The starting design is a 76-residue minibinder that lays its second helix and third strand against a mostly helical surface of its target, a DUF1828 domain-containing protein from Campylobacter bilis. All structures and binding outcomes here are computed, and none has been checked by experiment.

Target sequence: MFICTKKDDCIKLSDGSETLRMLSLRGLDFDSEERLKDLQAIFYDFNIQKQNDDLFIFCKENELQARQANLIQAFVSINTI

Starting binder sequence: MEKEEIYELIEEIIDKFKKSGNPTVTARVSSGTFYIYNGNSGKDVNEIRLPLKSDEDTIIFILRLILEWIDLIIRA

The predicted pose of the binder on its target:
């Protein structure tokens, strides 16, 4: 589910492109400017980067517990849009 | 059926935290919301609040992510 890729001290923590796909299957779309704006605000607040459908952050190994929890909370917030 | 899976996942999460012996993590259901609070760090206070009234498939998805997160916490 979560995918961790290590490079030295840096970890890329990714959702494996599943969160936005899951939301799309439930009929959540981001066509409206309001929903897109809300989504981008969540990405900004949680330092989430997006490449296509892949949602990810970079962190250190000792931050992984906190950053994974942050991603889960971000996904909960996205579901409430 | 999906309600049964939701409650089973929640019980599994709570049981794993109890067995881990981690005193800084609280996991419980209150007023239709499942939440987890980890107050171990002033900088990295983590709180997850999952309303259980929303789409059941989404709730199950998020609960499985929480199980992965718990496995990380327990190994640390």
């Amino acid at each position: 589910m979560f995918i961790c890729t290590k490079k030295d001290d840096c970890i890329k923590l990714s959702d494996g492109s599943e969160t936005l796909r899951m939301l799309s299957l439930r009929g959540l779309d981001f066509d409206s400017e309001e929903r897109l704006k809300d989504l981008q605000a969540i990405f900004y607040d949680f330092n989430i980067q997006k490449q296509n459908d892949d949602l990810f952050i970079f962190c250190k190994e000792n931050e992984l517990q906190a950053r994974q929890a942050n991603l889960i909370q971000a996904f909960v917030s996205i579901n409430t849009i | 059926m999906e309600k049964e899976e939701i409650y089973e996942l929640i019980e599994e999460i709570i049981d794993k935290f109890k067995k881990s012996g981690n005193p800084t993590v609280t996991a419980r259901v209150s007023s239709g919301t499942f939440y987890i609070y980890n107050g171990n760090s002033g900088k990295d206070v983590n709180e997850i609040r999952l309303p259980l009234k929303s789409d059941e498939d989404t709730i199950i998805f998020i609960l499985r992510l929480i199980l992965e997160w718990i496995d990380l916490i327990i190994r640390a």

The binder's Ile48, Leu65, Ile66 and Trp69 surround target Ile72, and Trp69 also hydrogen-bonds to the backbone of target Gln65. Toward one end of the helix, binder Phe61 lies against target Glu18 and Thr19, and binder Asp55 forms a salt bridge with target Arg26. Toward the other, binder Glu68 meets the target's N-terminus. Each design below is compared with the parent sequence, meaning the best one so far.

## Design 1: positions 65 and 72

The binder receives tyrosine in place of Leu65, which touches target Met1, Phe2, Ile72 and Phe75, and phenylalanine in place of Leu72, which touches target Leu64 and Gln65. With these installed, it is predicted to be an inferior binder. Tyr65 loses target Met1 and Ile72, while Phe72 trades target Gln65 for Gln68. One or both rings may be too bulky to sit as the leucines do.

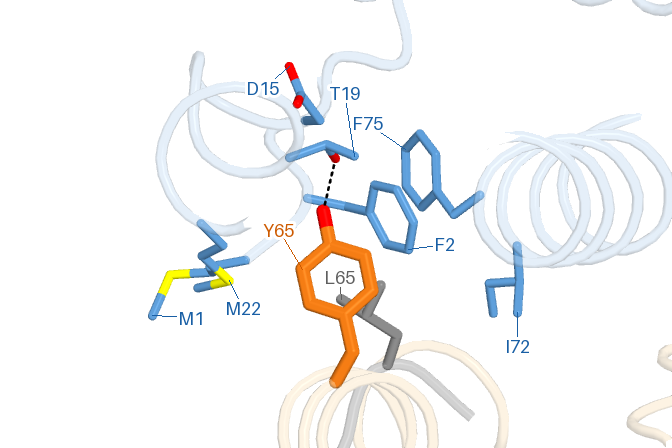
Tyrosine in place of binder Leu65 near target Met1, Phe2, Ile72 and Phe75, with the old side chain gray, the new one orange and target residues blue. Only one of the repeated predictions is pictured each time, with dashes for its possible hydrogen bonds; some don't hold up in repeat predictions, and the text doesn't count them.

## Design 2: positions 51 and 65

Tyrosine goes in place of Pro51, a strand residue grazing target Val76, and isoleucine in place of Leu65, beside target Phe2 and Phe75. If both substitutions are made, predicted binding is far worse. No reliable complex emerges, so contacts cannot tell us why, though removing proline and adding a beta-branched helix residue could each disturb the backbone.

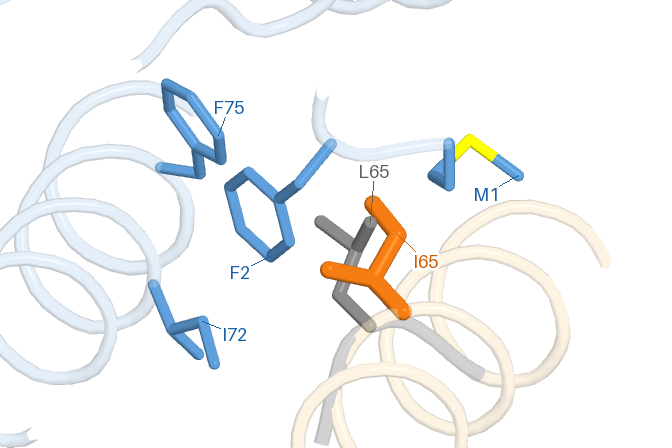
Isoleucine in place of binder Leu65, overlaid on the parent's pose near target Met1, Phe2, Ile72 and Phe75.

## Design 3: positions 24 and 46

This design has aspartate in place of Thr24, a loop residue off the interface, and glutamine in place of Asn46, which touches target Ala69 from the third strand. The predicted affinity exceeds that of the parent sequence, and both are carried forward. Gln46 reaches target Ala66 as well as Ala69, so its extra length may help, although the still uninvolved Asp24 could contribute indirectly.

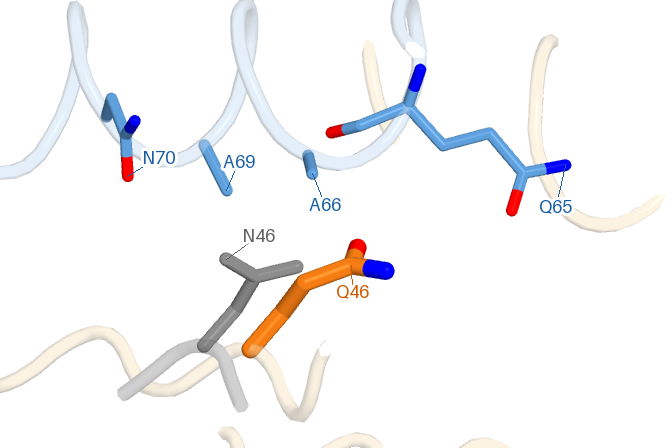
Glutamine in place of binder Asn46, near target Ala66 and Ala69.

## Design 4: positions 48 and 68

Histidine goes in place of Ile48, which covers target Ala69 and Ile72, and methionine in place of Glu68, which touches target Met1 and Phe2 and hydrogen-bonds to the latter's backbone. Through these substitutions, predicted affinity falls sharply. The binder's placement becomes uncertain. Histidine may be too polar for its nonpolar surroundings, and methionine cannot reproduce glutamate's hydrogen bond.

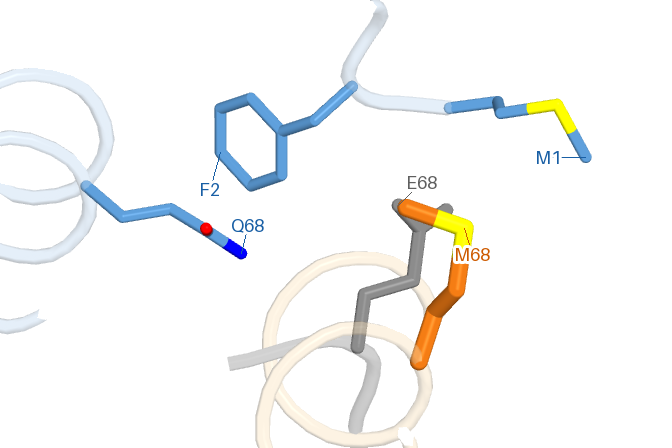
Methionine in place of binder Glu68, overlaid on the parent's pose near target Met1, Phe2 and Gln68.

## Design 5: positions 46 and 47

The third strand takes valine in place of Gln46, over target Ala66 and Ala69, and tyrosine in place of Glu47, which brushes target Gln73. In the prediction, this variant seems to bind far less strongly than the parent sequence. There is no dependable structure to inspect, though valine may lack glutamine's reach.

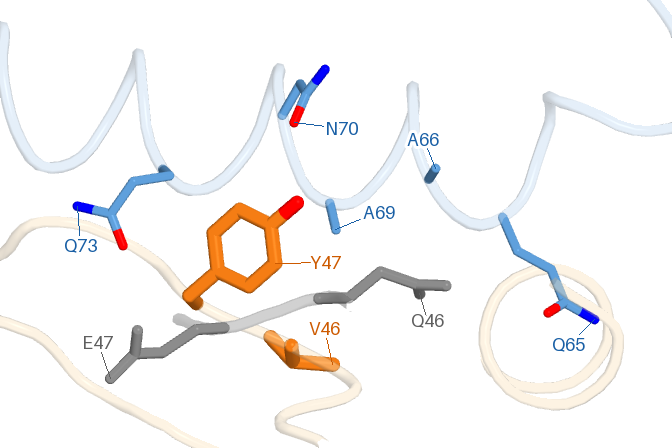
Valine in place of binder Gln46 and tyrosine in place of Glu47, overlaid on the parent's pose near target Ala66, Ala69 and Gln73.

## Design 6: positions 46, 48 and 68

Here we have tyrosine in place of Gln46, serine in place of Ile48 and leucine in place of Glu68. The old residues touch target Ala66 and Ala69, Ala69 and Ile72, and Met1 and Phe2, respectively. With all three installed, the design is expected to prove a far inferior binder. Its position is unresolved, but serine plausibly leaves target Ile72 less covered, and leucine cannot hydrogen-bond as glutamate does.

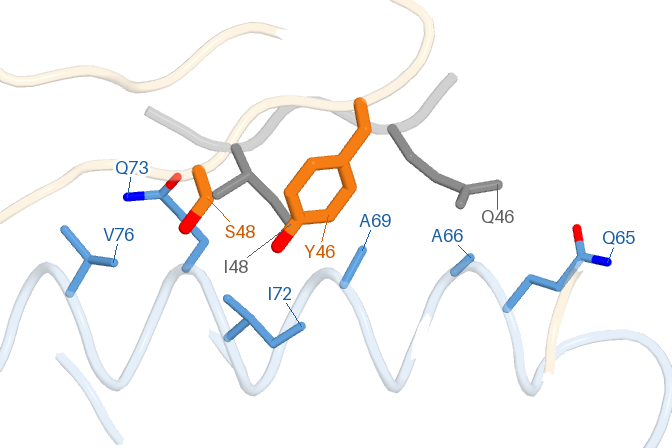
Serine in place of binder Ile48 and tyrosine in place of Gln46, overlaid on the parent's pose near target Ala66, Ala69 and Ile72.

## Design 7: positions 49, 68 and 72

Methionine goes in place of Arg49, which makes a backbone hydrogen bond with target Gln73. Alanine goes in place of both Glu68, at the target's N-terminus, and Leu72, against target Leu64 and Gln65. If these substitutions are made, modelled binding is worse. The hydrogen bonds from binder positions 49 and 68 disappear, Ala68 keeps only target Phe2, and Ala72 hardly reaches the target. Any of these losses could matter.

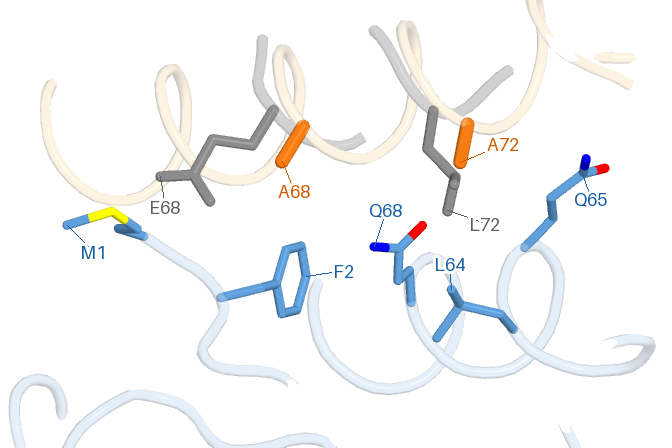
Alanine in place of binder Glu68 and Leu72, near target Met1, Phe2, Leu64 and Gln65.

## Design 8: position 65

The only substitution is arginine in place of Leu65, which lies among target Met1, Phe2, Ile72 and Phe75. The affinity it confers is predicted to exceed that of the parent sequence, so it stays. Arg65 gives up target Met1 but keeps the other three and forms a salt bridge with target Glu18. Arginine probably suits this site because its hydrocarbon stem covers the nonpolar patch while its charged tip reaches the acid alongside.

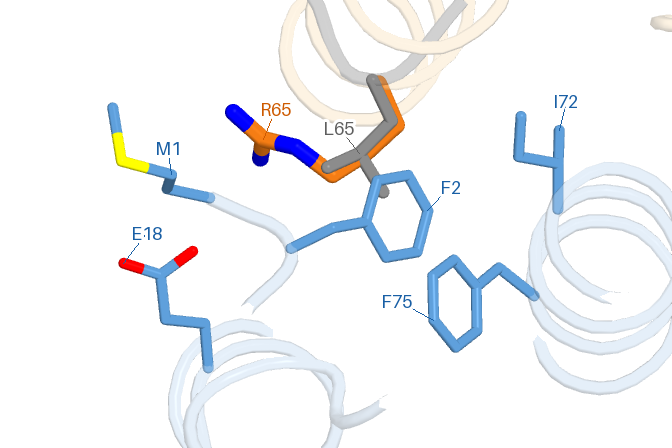
Arginine in place of binder Leu65, near target Phe2, Glu18, Ile72 and Phe75.

## Design 9: positions 47 and 68

Leucine goes in place of both Glu47, lightly touching target Gln73, and Glu68, hydrogen-bonded to the backbone of target Phe2. With the binder so modified, its computed affinity drops steeply. No trustworthy arrangement is found. Losing Glu68's hydrogen bond is again a possible cause, but that change is not isolated.

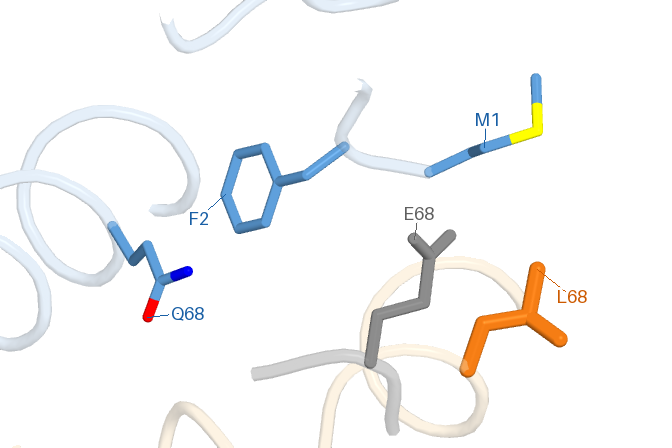
Leucine in place of binder Glu68, near target Met1, Phe2 and Gln68.

## Design 10: positions 49, 55 and 61

The binder takes threonine in place of Arg49, now just grazing target Val76, and histidine in place of Asp55, salt-bridged to target Arg26. It also takes tyrosine in place of Phe61, which rests on target Glu18, Thr19 and Met22. This variant appears, by prediction, to bind more strongly than the parent sequence, and it becomes the new parent.

Thr49 makes a backbone hydrogen bond with target Gln73, and His55 hydrogen-bonds to target Arg26. Tyr61 keeps the ring's contacts and adds hydrogen bonds to the side chain and backbone of target Thr19. Its hydroxyl is an appealing explanation, but the three substitutions cannot be separated.

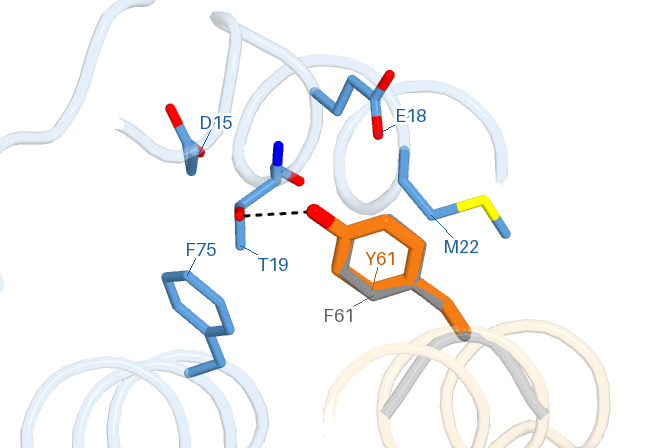
Tyrosine in place of binder Phe61, near target Glu18, Thr19 and Met22.

## Design 11: positions 37 and 70

Arginine goes in place of Tyr37 on the second strand and valine in place of Ile70 on the second helix, where neither old residue consistently meets the target. With these installed, the design is predicted to be a superior binder, and both are kept. The new residues also stay off the interface and some contacts elsewhere vanish, so contacts do not explain the gain.

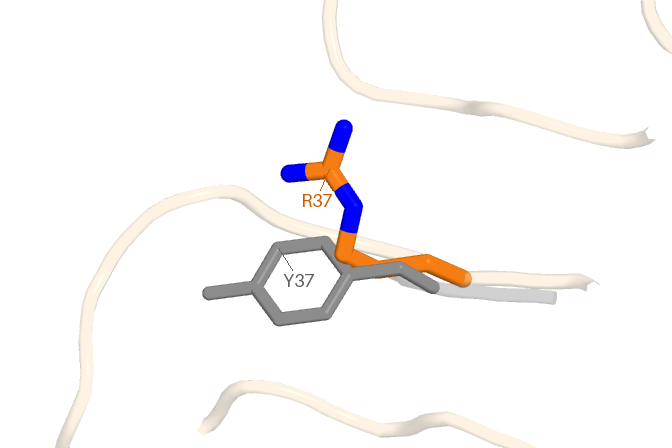
Arginine in place of binder Tyr37, with no target residue close enough to show.

## Design 12: positions 61 and 65

This design has glutamine in place of Tyr61, hydrogen-bonded to target Thr19, and leucine in place of Arg65, paired with target Glu18. If both are made, the binder is expected to bind far worse. Gln61 touches only target Met22, and Leu65 covers the nonpolar patch without a salt bridge. Releasing target Glu18 and Thr19 together probably accounts for the drop.

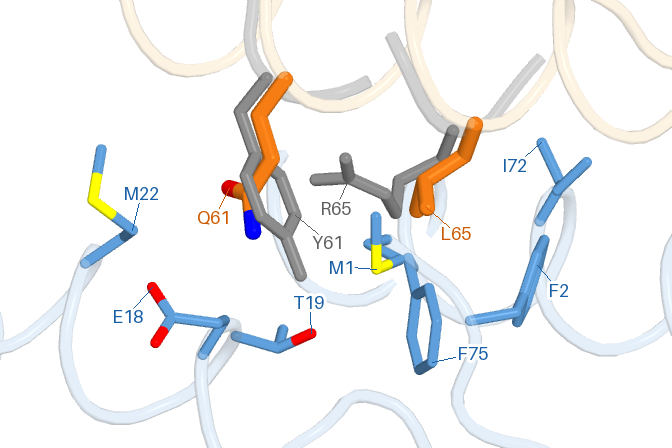
Leucine in place of binder Arg65 and glutamine in place of Tyr61, near target Glu18, Thr19, Met22 and Phe75.

## Design 13: positions 1 and 33

Serine goes in place of the binder's own Met1 and asparagine in place of its second-strand Thr33, neither of which engages the target. The computed affinity exceeds that of the parent sequence, so both carry forward. The new residues make no lasting target contact either, but binder Asn38 gains a hydrogen bond to target Gln65 and binder Gln46 shifts from Gln65 to Ala69. Any effect is presumably indirect.

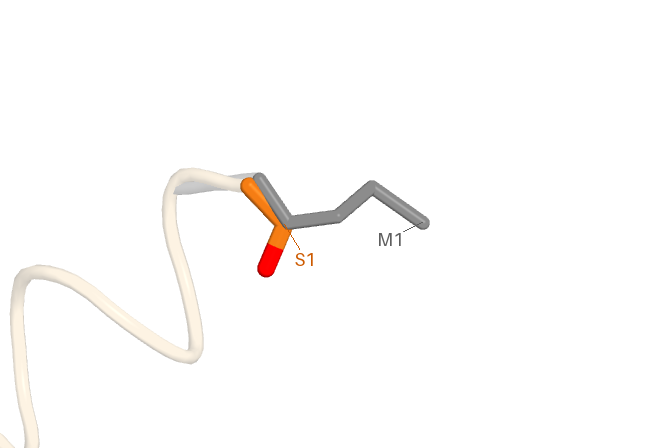
Serine in place of binder Met1, with no target residue near enough to draw.

## Design 14: positions 72 and 73

The second helix takes valine in place of Leu72, against target Leu64 and Gln65, and glutamate in place of Ile73, also against target Gln65. Through this pair, modelled affinity falls a long way. Glu73 keeps its contact, but Val72 loses target Leu64, and binder Asn38 loses its hydrogen bond. Valine may be too short, and the new charge may also be costly.

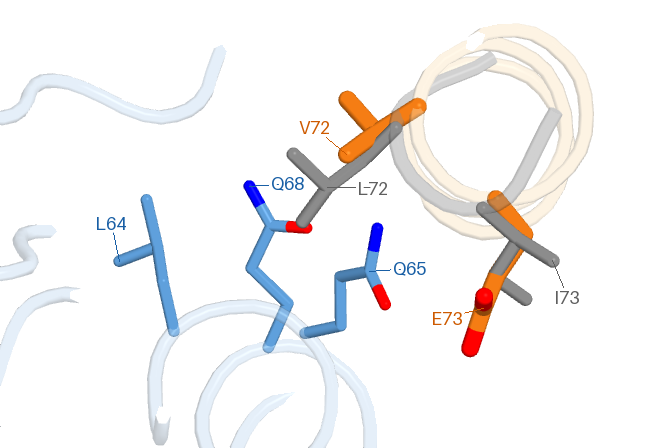
Valine in place of binder Leu72 and glutamate in place of Ile73, near target Leu64, Gln65 and Gln68.

## Design 15: position 57

Leucine goes in place of Asp57, a second-helix residue that now forms a salt bridge with target Arg26. The variant seems, in the prediction, to bind about as strongly as the parent sequence, which is retained. Leu57 loses the bridge and only skims target Met22, suggesting that this ion pair adds little.

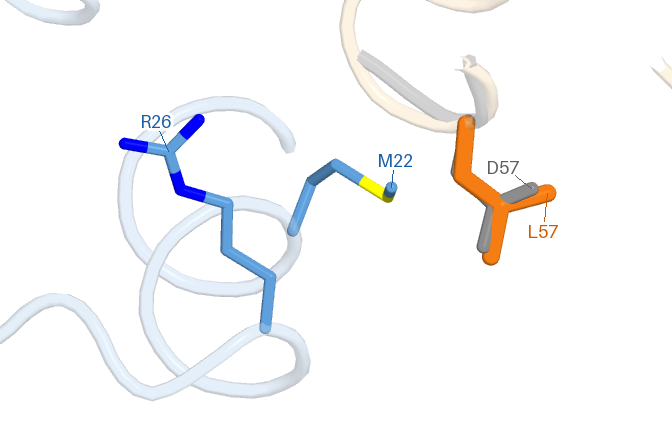
Leucine in place of binder Asp57, near target Met22 and Arg26.

## Design 16: positions 65 and 66

Here we have methionine in place of Arg65, which spans the target's nonpolar patch and Glu18, and leucine in place of Ile66, which touches target Ile72. With these installed, the design is predicted to prove an inferior binder. Both keep their nonpolar contacts, but the salt bridge goes, and binder Ile62 leaves target Phe75. The missing charge is a likely cause, though Leu66 may contribute.

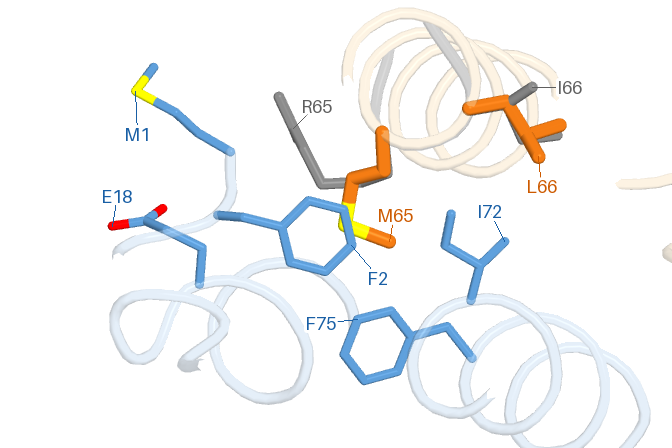
Methionine in place of binder Arg65 and leucine in place of Ile66, near target Phe2, Glu18, Ile72 and Phe75.

## Design 17: position 57

Threonine goes in place of Asp57, the partner of target Arg26. If this substitution is made, the binder is expected to bind about equally well, and the parent sequence stands. Thr57 has no persistent target contact. Like leucine here, it suggests a dispensable salt bridge, perhaps because water competes for these charges.

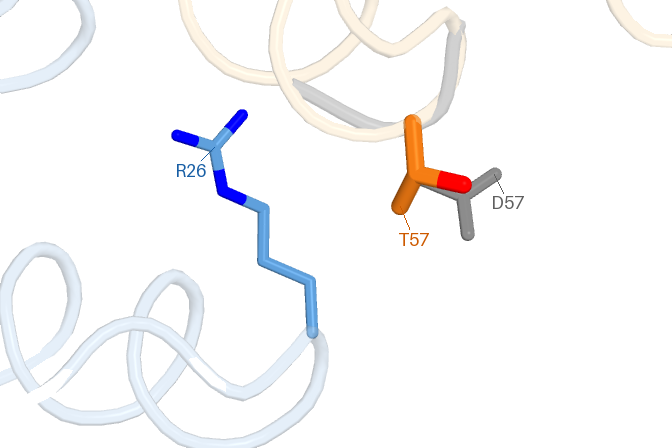
Threonine in place of binder Asp57, near target Arg26.

## Design 18: positions 44 and 72

The binder takes histidine in place of Asp44, a loop residue brushing target Ala66, and tryptophan in place of Leu72, against target Leu64 and Gln65. The predicted affinity trails that of the parent sequence. His44 leaves the interface, while Trp72 touches target Leu64 and Gln68 and makes a backbone hydrogen bond with Gln65. Binder Asn38 and Asp57 lose their polar contacts, so the large ring may be shifting the binder.

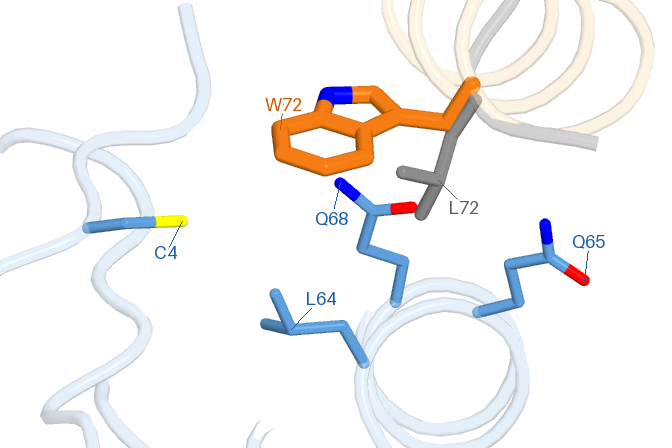
Tryptophan in place of binder Leu72, near target Leu64, Gln65 and Gln68.

## Design 19: positions 46, 47 and 65

Alanine goes in place of Gln46, over target Ala66 and Ala69, and aspartate in place of Glu47, which has a backbone hydrogen bond with target Gln73. Tyrosine goes in place of Arg65, the partner of target Glu18. So modified, the binder's predicted affinity falls greatly. Asp47 keeps its bond, but Ala46 scarcely reaches the target. Tyr65 covers the nonpolar patch and hydrogen-bonds to the backbones of target Met1 and Asp15, which apparently cannot offset the lost salt bridge and thinner strand contact.

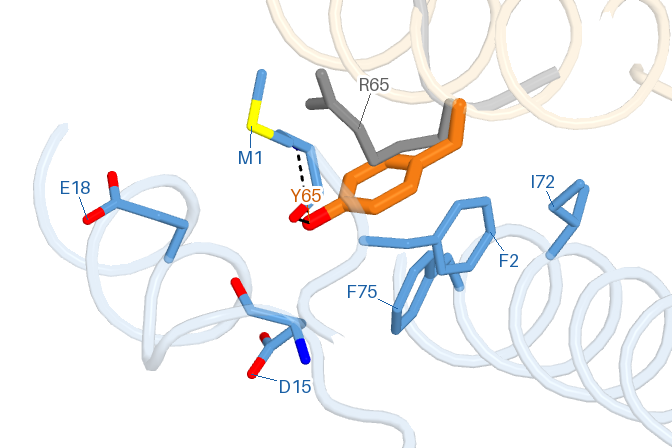
Tyrosine in place of binder Arg65, near target Met1, Phe2, Asp15, Glu18 and Phe75.

## What the predictions favor

Design 13 is the best overall, with a confidently modelled interface and predicted binding far better than the start.

Final binder sequence: SEKEEIYELIEEIIDKFKKSGNPDVTARVSSGNFYIRNGNSGKDVQEITLPLKSHEDTIIYILRRILEWVDLIIRA

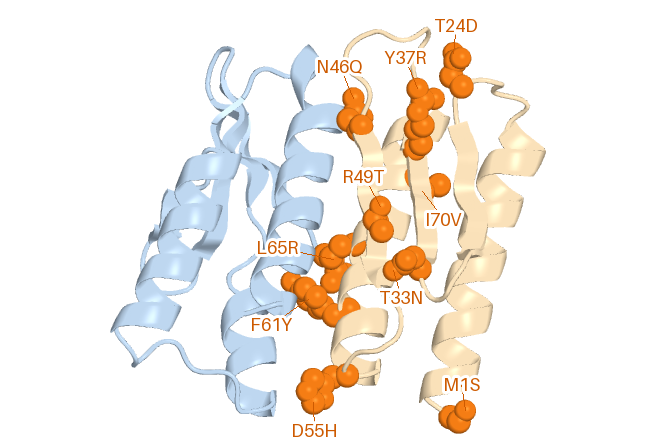
The final complex, with the target pale blue, the binder pale orange and side chains that differ from the start as orange spheres.

The predictions favor nonpolar cover for target Phe2, Ile72, Phe75 and Val76, with polar groups matched to the rim of that patch. Binder Ile48, Ile62, Ile66 and Trp69 supply much of the cover, though the roles of Ile62 and Trp69 rest on structure alone. The clearest preference is arginine at binder position 65, long enough to cross the patch and pair with target Glu18. Tyrosine at 61 offers both a ring and a hydroxyl for target Thr19.

On evidence from combined substitutions, the predictions also favor glutamine at binder position 46 over target Ala66 and Ala69, glutamate at 68 for the backbone of target Phe2, and leucine at 72 against target Leu64 and Gln65. They argue against polar residues at 48, nonpolar ones at 68, giving up the charge at 65, and either shrinking or enlarging 72. Binder position 57 is tolerant, and its salt bridge to target Arg26 appears optional.